# A nanobody against an OmpR/PhoB-type DNA-binding domain

The target is a protein containing an OmpR/PhoB-type DNA-binding domain. Its site is mostly helical and brings together residues from both ends of the chain.

Target sequence: MNSLEKLGLEVCAYTLLGSRTQAASLMALLNANGRIVGWETVAQAKAWKMETVTDVPQNAAKVRVCLLRESMADVGIGGLIQTHEGIGYSLPEPGRTSVIERLMEELS

Starting nanobody: QVKLEESGGGSVQTGGSLRLTCAASGRTSRSPVMGWFRQAPGKEREFVSGINRAGDYTGYADSVKGRFTISRDNAKNTVDLQMNSLKPEDTAIYYCAALNIVREGGRYVMKGYWGQGTQVTVSS

The predicted pose of the binder on its target:
Amino acid sequence: MNSLEKLGLEVCAYTLLGSRTQAASLMALLNANGRIVGWETVAQAKAWKMETVTDVPQNAAKVRVCLLRESMADVGIGGLIQTHEGIGYSLPEPGRTSVIERLMEELS
Amino acid sequence: QVKLEESGGGSVQTGGSLRLTCAASGRTSRSPVMGWFRQAPGKEREFVSGINRAGDYTGYADSVKGRFTISRDNAKNTVDLQMNSLKPEDTAIYYCAALNIVREGGRYVMKGYWGQGTQVTVSS
């Protein structure tokens, strides 16, 4: 996926989820191509306009993923993010493809 | 015919300002995503800034944050990039880009469109 396409998906994620923070967290998982994203990376994920990293509070990643899971479920793409205790989170196939299709539908 | 046409490039000294304009026509005038990319000689094209259709979601590369401002005028079908506090490192060809998403053959497909580019040169 090229950088214009990544830009497009981020705008889709913002539009679908209504939150810069949730869009940033989702894009971090999508860009990892199914690999585990460390919890610090999820906690520090930023939308385009957000400032450079603030200090990472405890449970910041858990709160972000909890809210993201809820919003994704509300739009029919819930239950797809995997938790890896003590490590981080992933969005593996086939769920990753389902999420991308739903995002593209939003701005089609 | 679909067209993205950049204007406003040129030469300026360090610390100067330029305003780039991208005029969109055809299906790109309503593109949900538009942005600016740049390419310096011998380097890969890199993201500079992006904007959604409503104009309420904008983004910038870290190297230009605080100096560049993107805006969109849907009545004129234009996207502008105001570039302030220019540095020699900003020297590049600047490209306008648009992304549409369409349904083809039961699938969603991302279609990208690019302008011809406009040269920005920032001298010491």

Numbering runs sequentially along each chain, without an antibody scheme. All structures and outcomes here are model predictions, untested by experiment. Each variant alters the running best binder, and only improvements are carried forward.

## CDR3 and CDR2 on the target helices

Against the running best, here the starting design, I101F is predicted to make a better binder. In CDR3, isoleucine meets target M104, L107 and S108. Phenylalanine keeps these and reaches target G8 and C12, although binder L99 loses G8. The larger ring plausibly bridges the two helices, and F101 is carried forward.

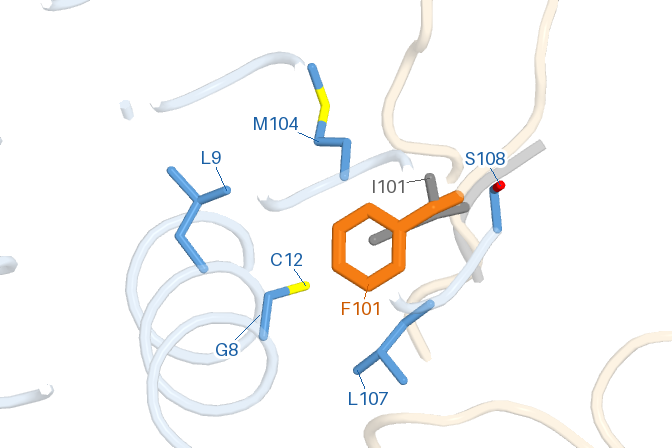
I101F beside target G8, C12, M104 and L107, with the old side chain gray, the new one orange and target residues blue. Each close-up shows one of several predicted models, with close polar atoms joined by dashes; only those that persist from model to model count as bonds in the text.

The predicted consequence of Y57L is weakened binding. This CDR2 tyrosine hydrogen-bonds to target E10 and rests against E10, Y14 and R20. Leucine picks up target V11 and W48 but loses E10 entirely, so either the ring or its hydroxyl could be what is missed.

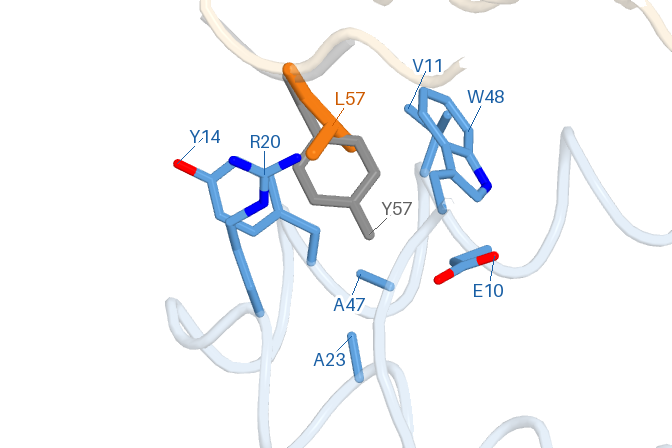
Y57L among target E10, V11, Y14, R20 and W48.

The G59Y variant's modelled affinity seems about the same as that of the running best. Tyrosine turns a marginal CDR2 contact with target W48 into fuller packing, apparently without benefit.

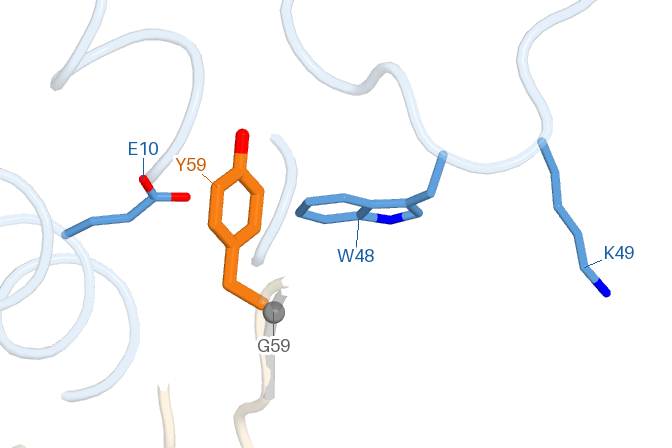
G59Y near target E10, W48 and K49.

R107I is expected to leave an about equally good binder. Both side chains at this CDR3 position only graze target E101, and a new hydrogen bond from binder D56 to target Y14 brings no evident gain.

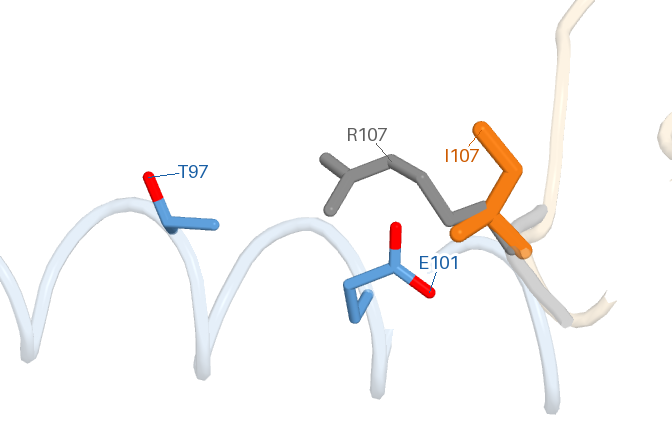
R107I near target T97 and E101.

After F101T, the computed affinity is far lower. Threonine hydrogen-bonds to the backbone of target M104 and S108 and still meets M104 and L107, but no longer reaches G8 or C12. Polar bonds seem a poor exchange for the ring's broad nonpolar surface.

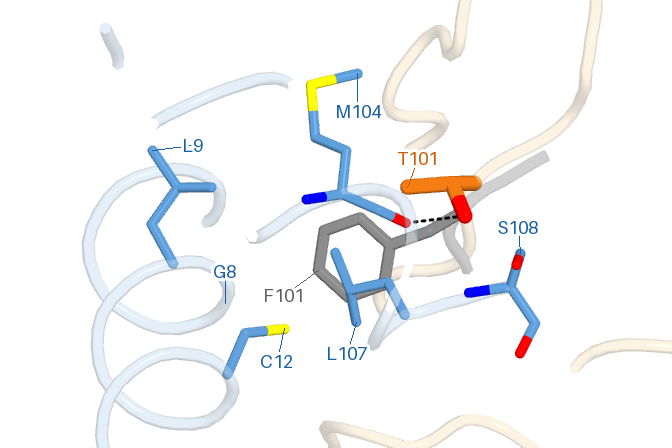
F101T facing target G8, C12, M104, L107 and S108.

## Nonpolar contacts across the three loops

Against the running best, P32A is predicted to make a far poorer binder. Both residues touch target L107 from CDR1, so the contacts do not explain the loss. Proline restricts the backbone and may hold the loop in a useful shape.

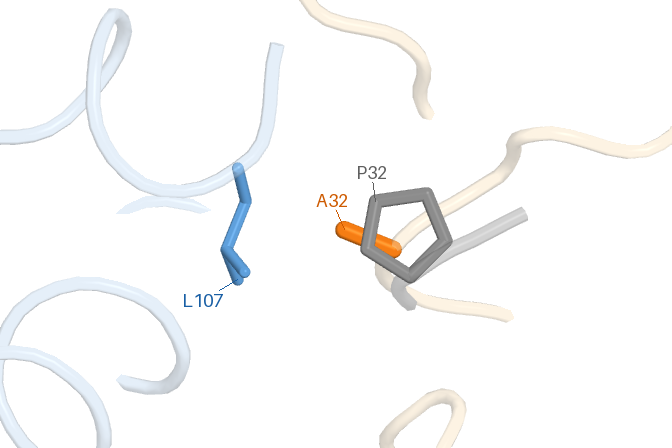
P32A beside target L107.

The expected consequence of V109L is essentially preserved binding. Valine in CDR3 only brushes target M104, and the longer leucine does no more.

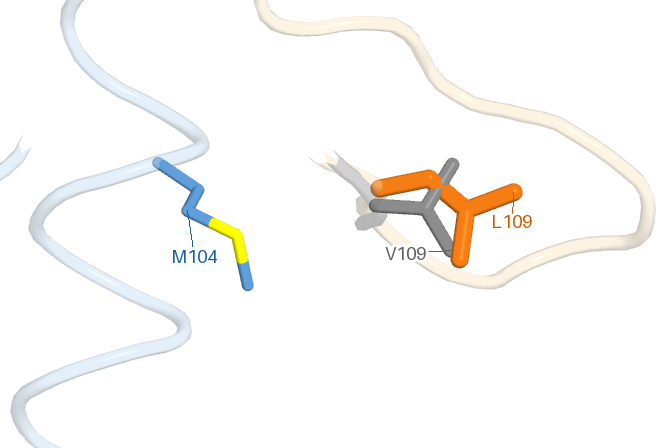
V109L near target M104.

The N52L variant's modelled affinity is far below that of the running best. In CDR2, asparagine lightly touches target V11 and Y14. Leucine settles against V11, while binder V33 loses that same partner and binder Y57 loses target R20. New contacts from binder L99 and M110 to target E5 and M1, respectively, do not compensate. Leucine may be crowding its neighbours out of position.

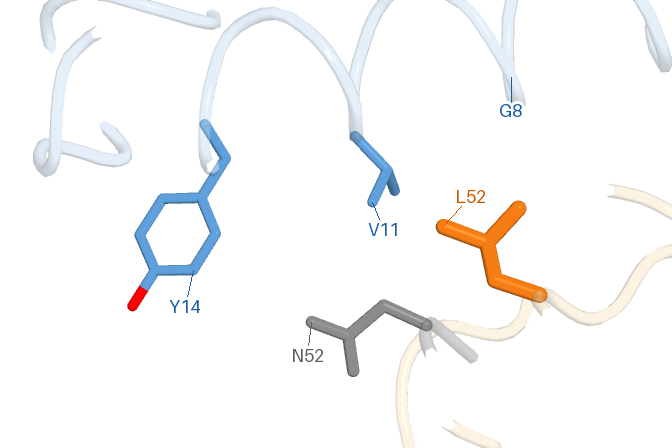
N52L beside target G8, V11 and Y14.

M110H leaves a weaker binder in the model. The CDR3 methionine lies against target E5, L9 and M104, whereas histidine misses L9. A flexible nonpolar chain probably fits here better than a rigid, more polar ring.

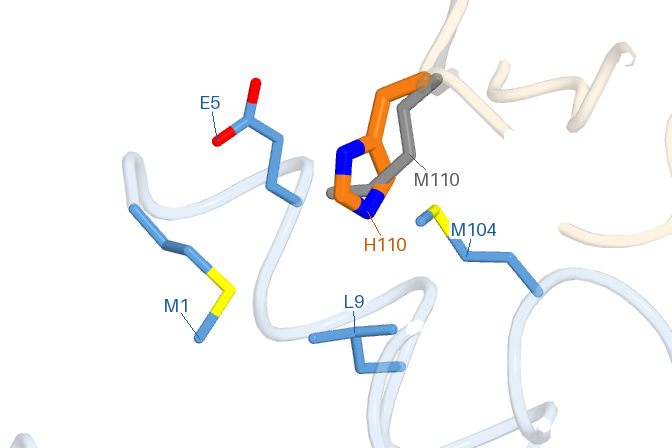
M110H among target M1, E5, L9 and M104.

After F101L, the predicted affinity is lower. Leucine retains target M104 and L107 but gives up G8, C12 and S108. Elsewhere, binder F37 and L99 gain contacts while Y57 and Y108 lose some. With isoleucine, threonine and leucine all trailing phenylalanine, this position appears to need reach as well as hydrophobicity.

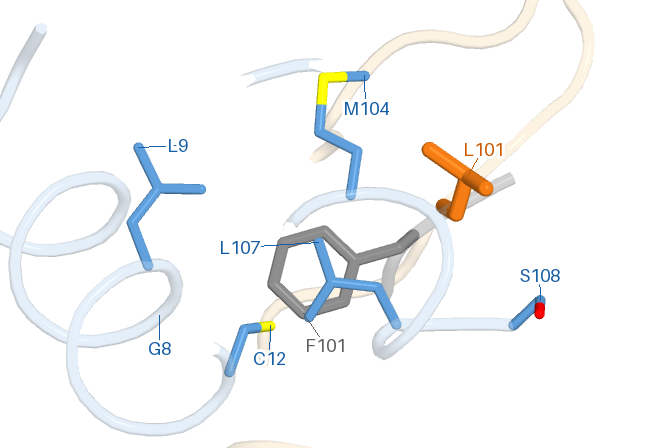
F101L facing target G8, C12, M104, L107 and S108.

## CDR3 and the target's N-terminus

Against the running best, G112E is predicted to make a better binder. Glycine scarcely reaches target L4, while glutamate lies against it and hydrogen-bonds to target N2. These gains seem to outweigh the nearby negative charge of target E5. E112 joins F101 in the running best.

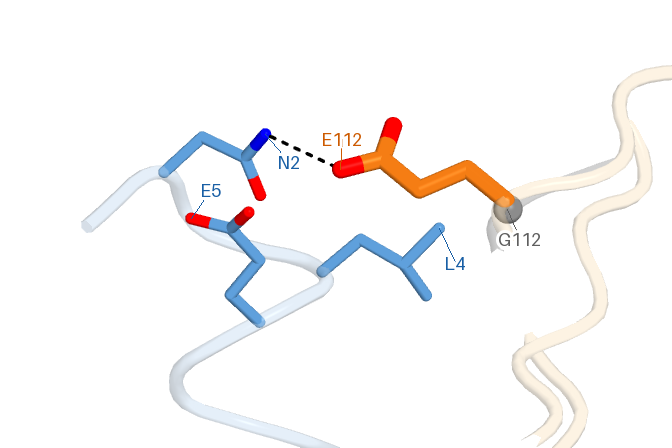
G112E beside target N2, L4 and E5.

The computed consequence of V109K is roughly preserved binding. Like valine and leucine, lysine only skims target M104, suggesting a peripheral position that tolerates charge.

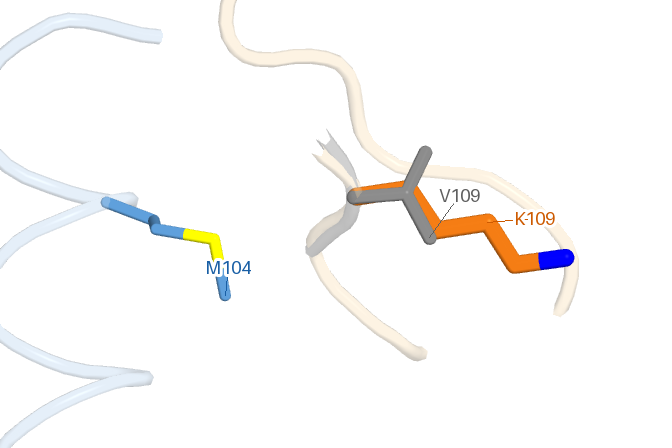
V109K near target M104.

The R103K variant's predicted affinity is about level with that of the running best. The substitution keeps the positive charge, and neither side chain makes a lasting contact with the target.

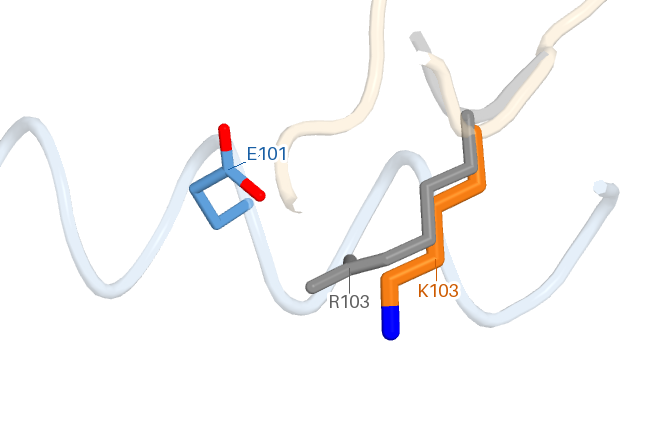
R103K with target E101.

L99R is expected to leave a far weaker binder. Leucine sits against target L4, but the arginine variant cannot be placed reliably on the target, so its contacts are unknown. One possible cause is the cost of burying a long, charged side chain in a nonpolar patch.

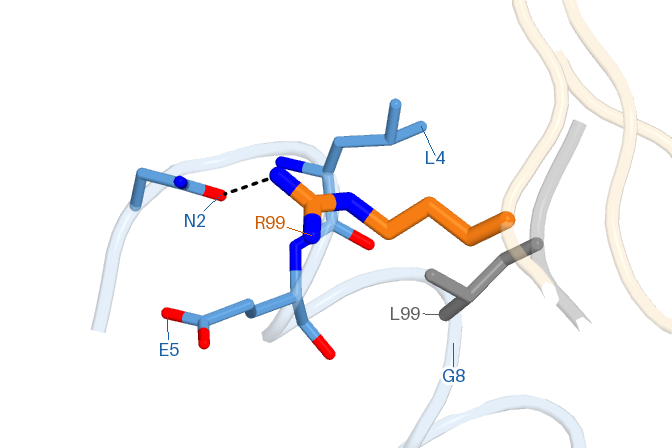
L99R with target N2, L4, E5 and G8.

After A97I, the modelled affinity is about the same. Alanine fits against target L4, whereas isoleucine only grazes L4 and L7. Binder L99 shifts from target L4 to L7, binder M110 shifts from target L9 to L4, and binder V33 loses target G8. The extra bulk seems merely to redistribute the packing.

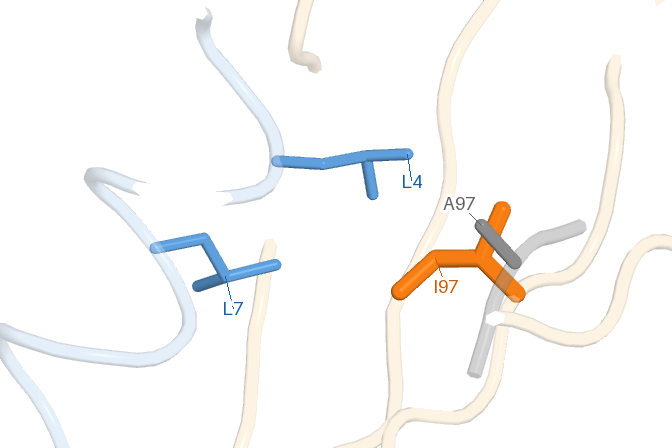
A97I beside target L4 and L7.

## CDR2 and the polar side of the site

Against the running best, I51V is predicted to leave binding essentially unchanged. Both residues hardly reach target W48. The salt bridge from binder D62 to target K46 disappears, which suggests that it contributes little.

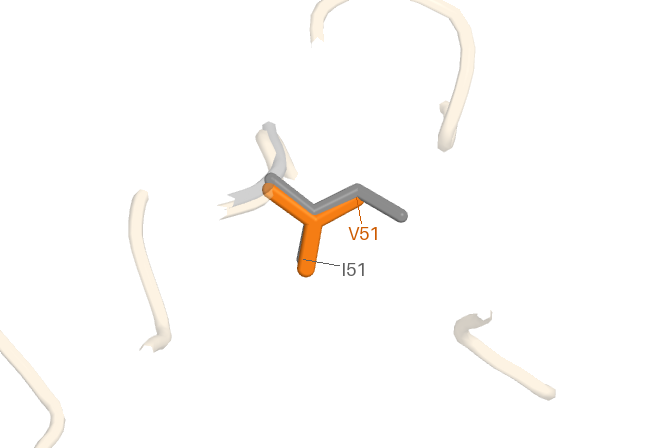
I51V, with no target residue close enough to be drawn.

The expected consequence of Y57F is largely preserved binding. The hydrogen bond to target E10 goes, but the ring still meets E10, Y14 and R20, and trades W48 for V11 and A47. Binder N52 gains target V11, binder D56 bonds to target Y14, and the D62 salt bridge is lost. Set beside Y57L, this suggests that the ring matters more than the hydroxyl. The running best keeps tyrosine.

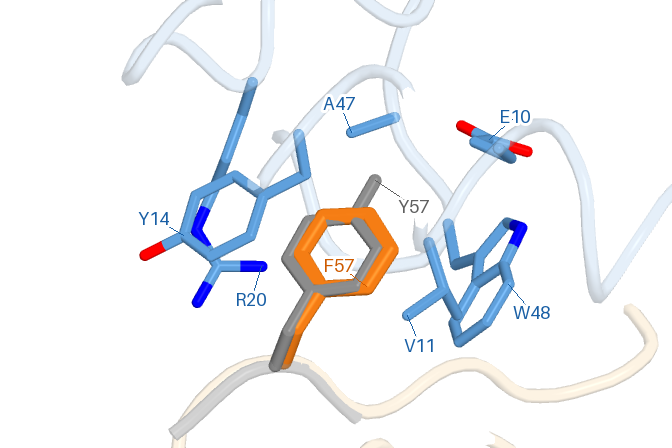
Y57F among target E10, V11, Y14, R20 and A47.

The D56E variant's computed affinity appears to match that of the running best. Glutamate keeps the backbone hydrogen bond to target R20 and adds packing and a hydrogen bond with target Y14. The cost of ordering a longer polar side chain may cancel that gain.

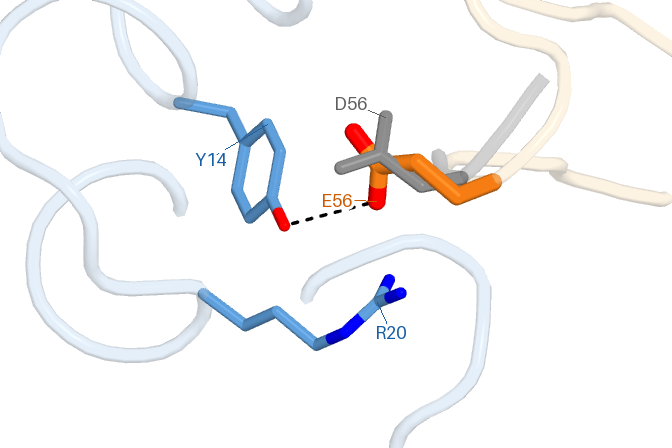
D56E beside target Y14 and R20.

Together, Y57F and G59K are predicted to leave a stronger binder, and both are kept. F57 again gives up the hydrogen bond and lies against target E10, V11, Y14 and R20. Where glycine only brushed target W48, K59 rests against target E10 and forms a salt bridge with it. Binder N52 and D56 gain contacts with target V11 and Y14, respectively, while binder D62 loses its salt bridge and binder Y108 its backbone hydrogen bond to target E101.

Because Y57F alone is neutral, the new charge pair is the likely source of the gain, and G59Y suggests that bulk alone is insufficient. G59K is not tried separately, however, so it may depend on F57 freeing the target's carboxylate.

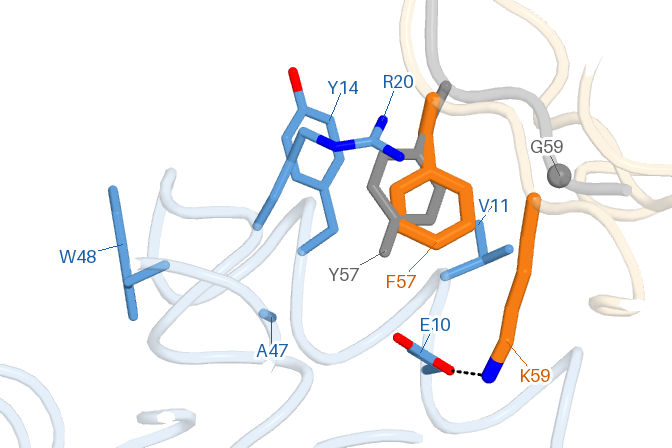
Y57F and G59K with target E10, V11, Y14, R20 and W48.

## The interface as a whole

The overall best design carries Y57F, G59K, I101F and G112E. It is predicted to bind far better than the starting nanobody, and its interface is modelled with confidence.

Final sequence: QVKLEESGGGSVQTGGSLRLTCAASGRTSRSPVMGWFRQAPGKEREFVSGINRAGDFTKYADSVKGRFTISRDNAKNTVDLQMNSLKPEDTAIYYCAALNFVREGGRYVMKEYWGQGTQVTVSS

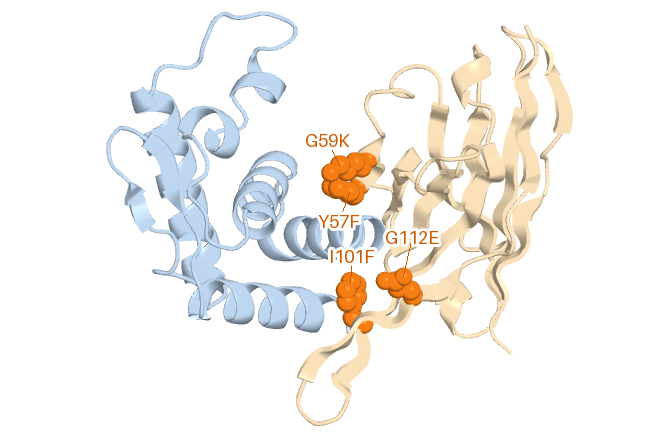
The final complex, with the target pale blue, the binder pale orange and side chains that differ from the start as orange spheres.

The predictions favor a binder that covers the target's nonpolar helical surface. An aromatic ring at binder position 101 spans from target G8 and C12 to M104 and L107, supported by proline at 32 and methionine at 110 on the binder. Binder L99 covers target L4 alongside A97 and the unvaried framework residues F37 and W114.

Around this core, they favor a binder with an aromatic ring at 57, lysine at 59 paired with target E10 (seen with F57), and glutamate at 112 reaching target N2 and L4. Binder positions 51, 56, 97, 103, 107 and 109 tolerate the substitutions tried but gain little from them. The changes the predictions disfavor are smaller, nonaromatic side chains at 57 or 101, alanine at 32, leucine at 52, histidine at 110 and arginine at 99.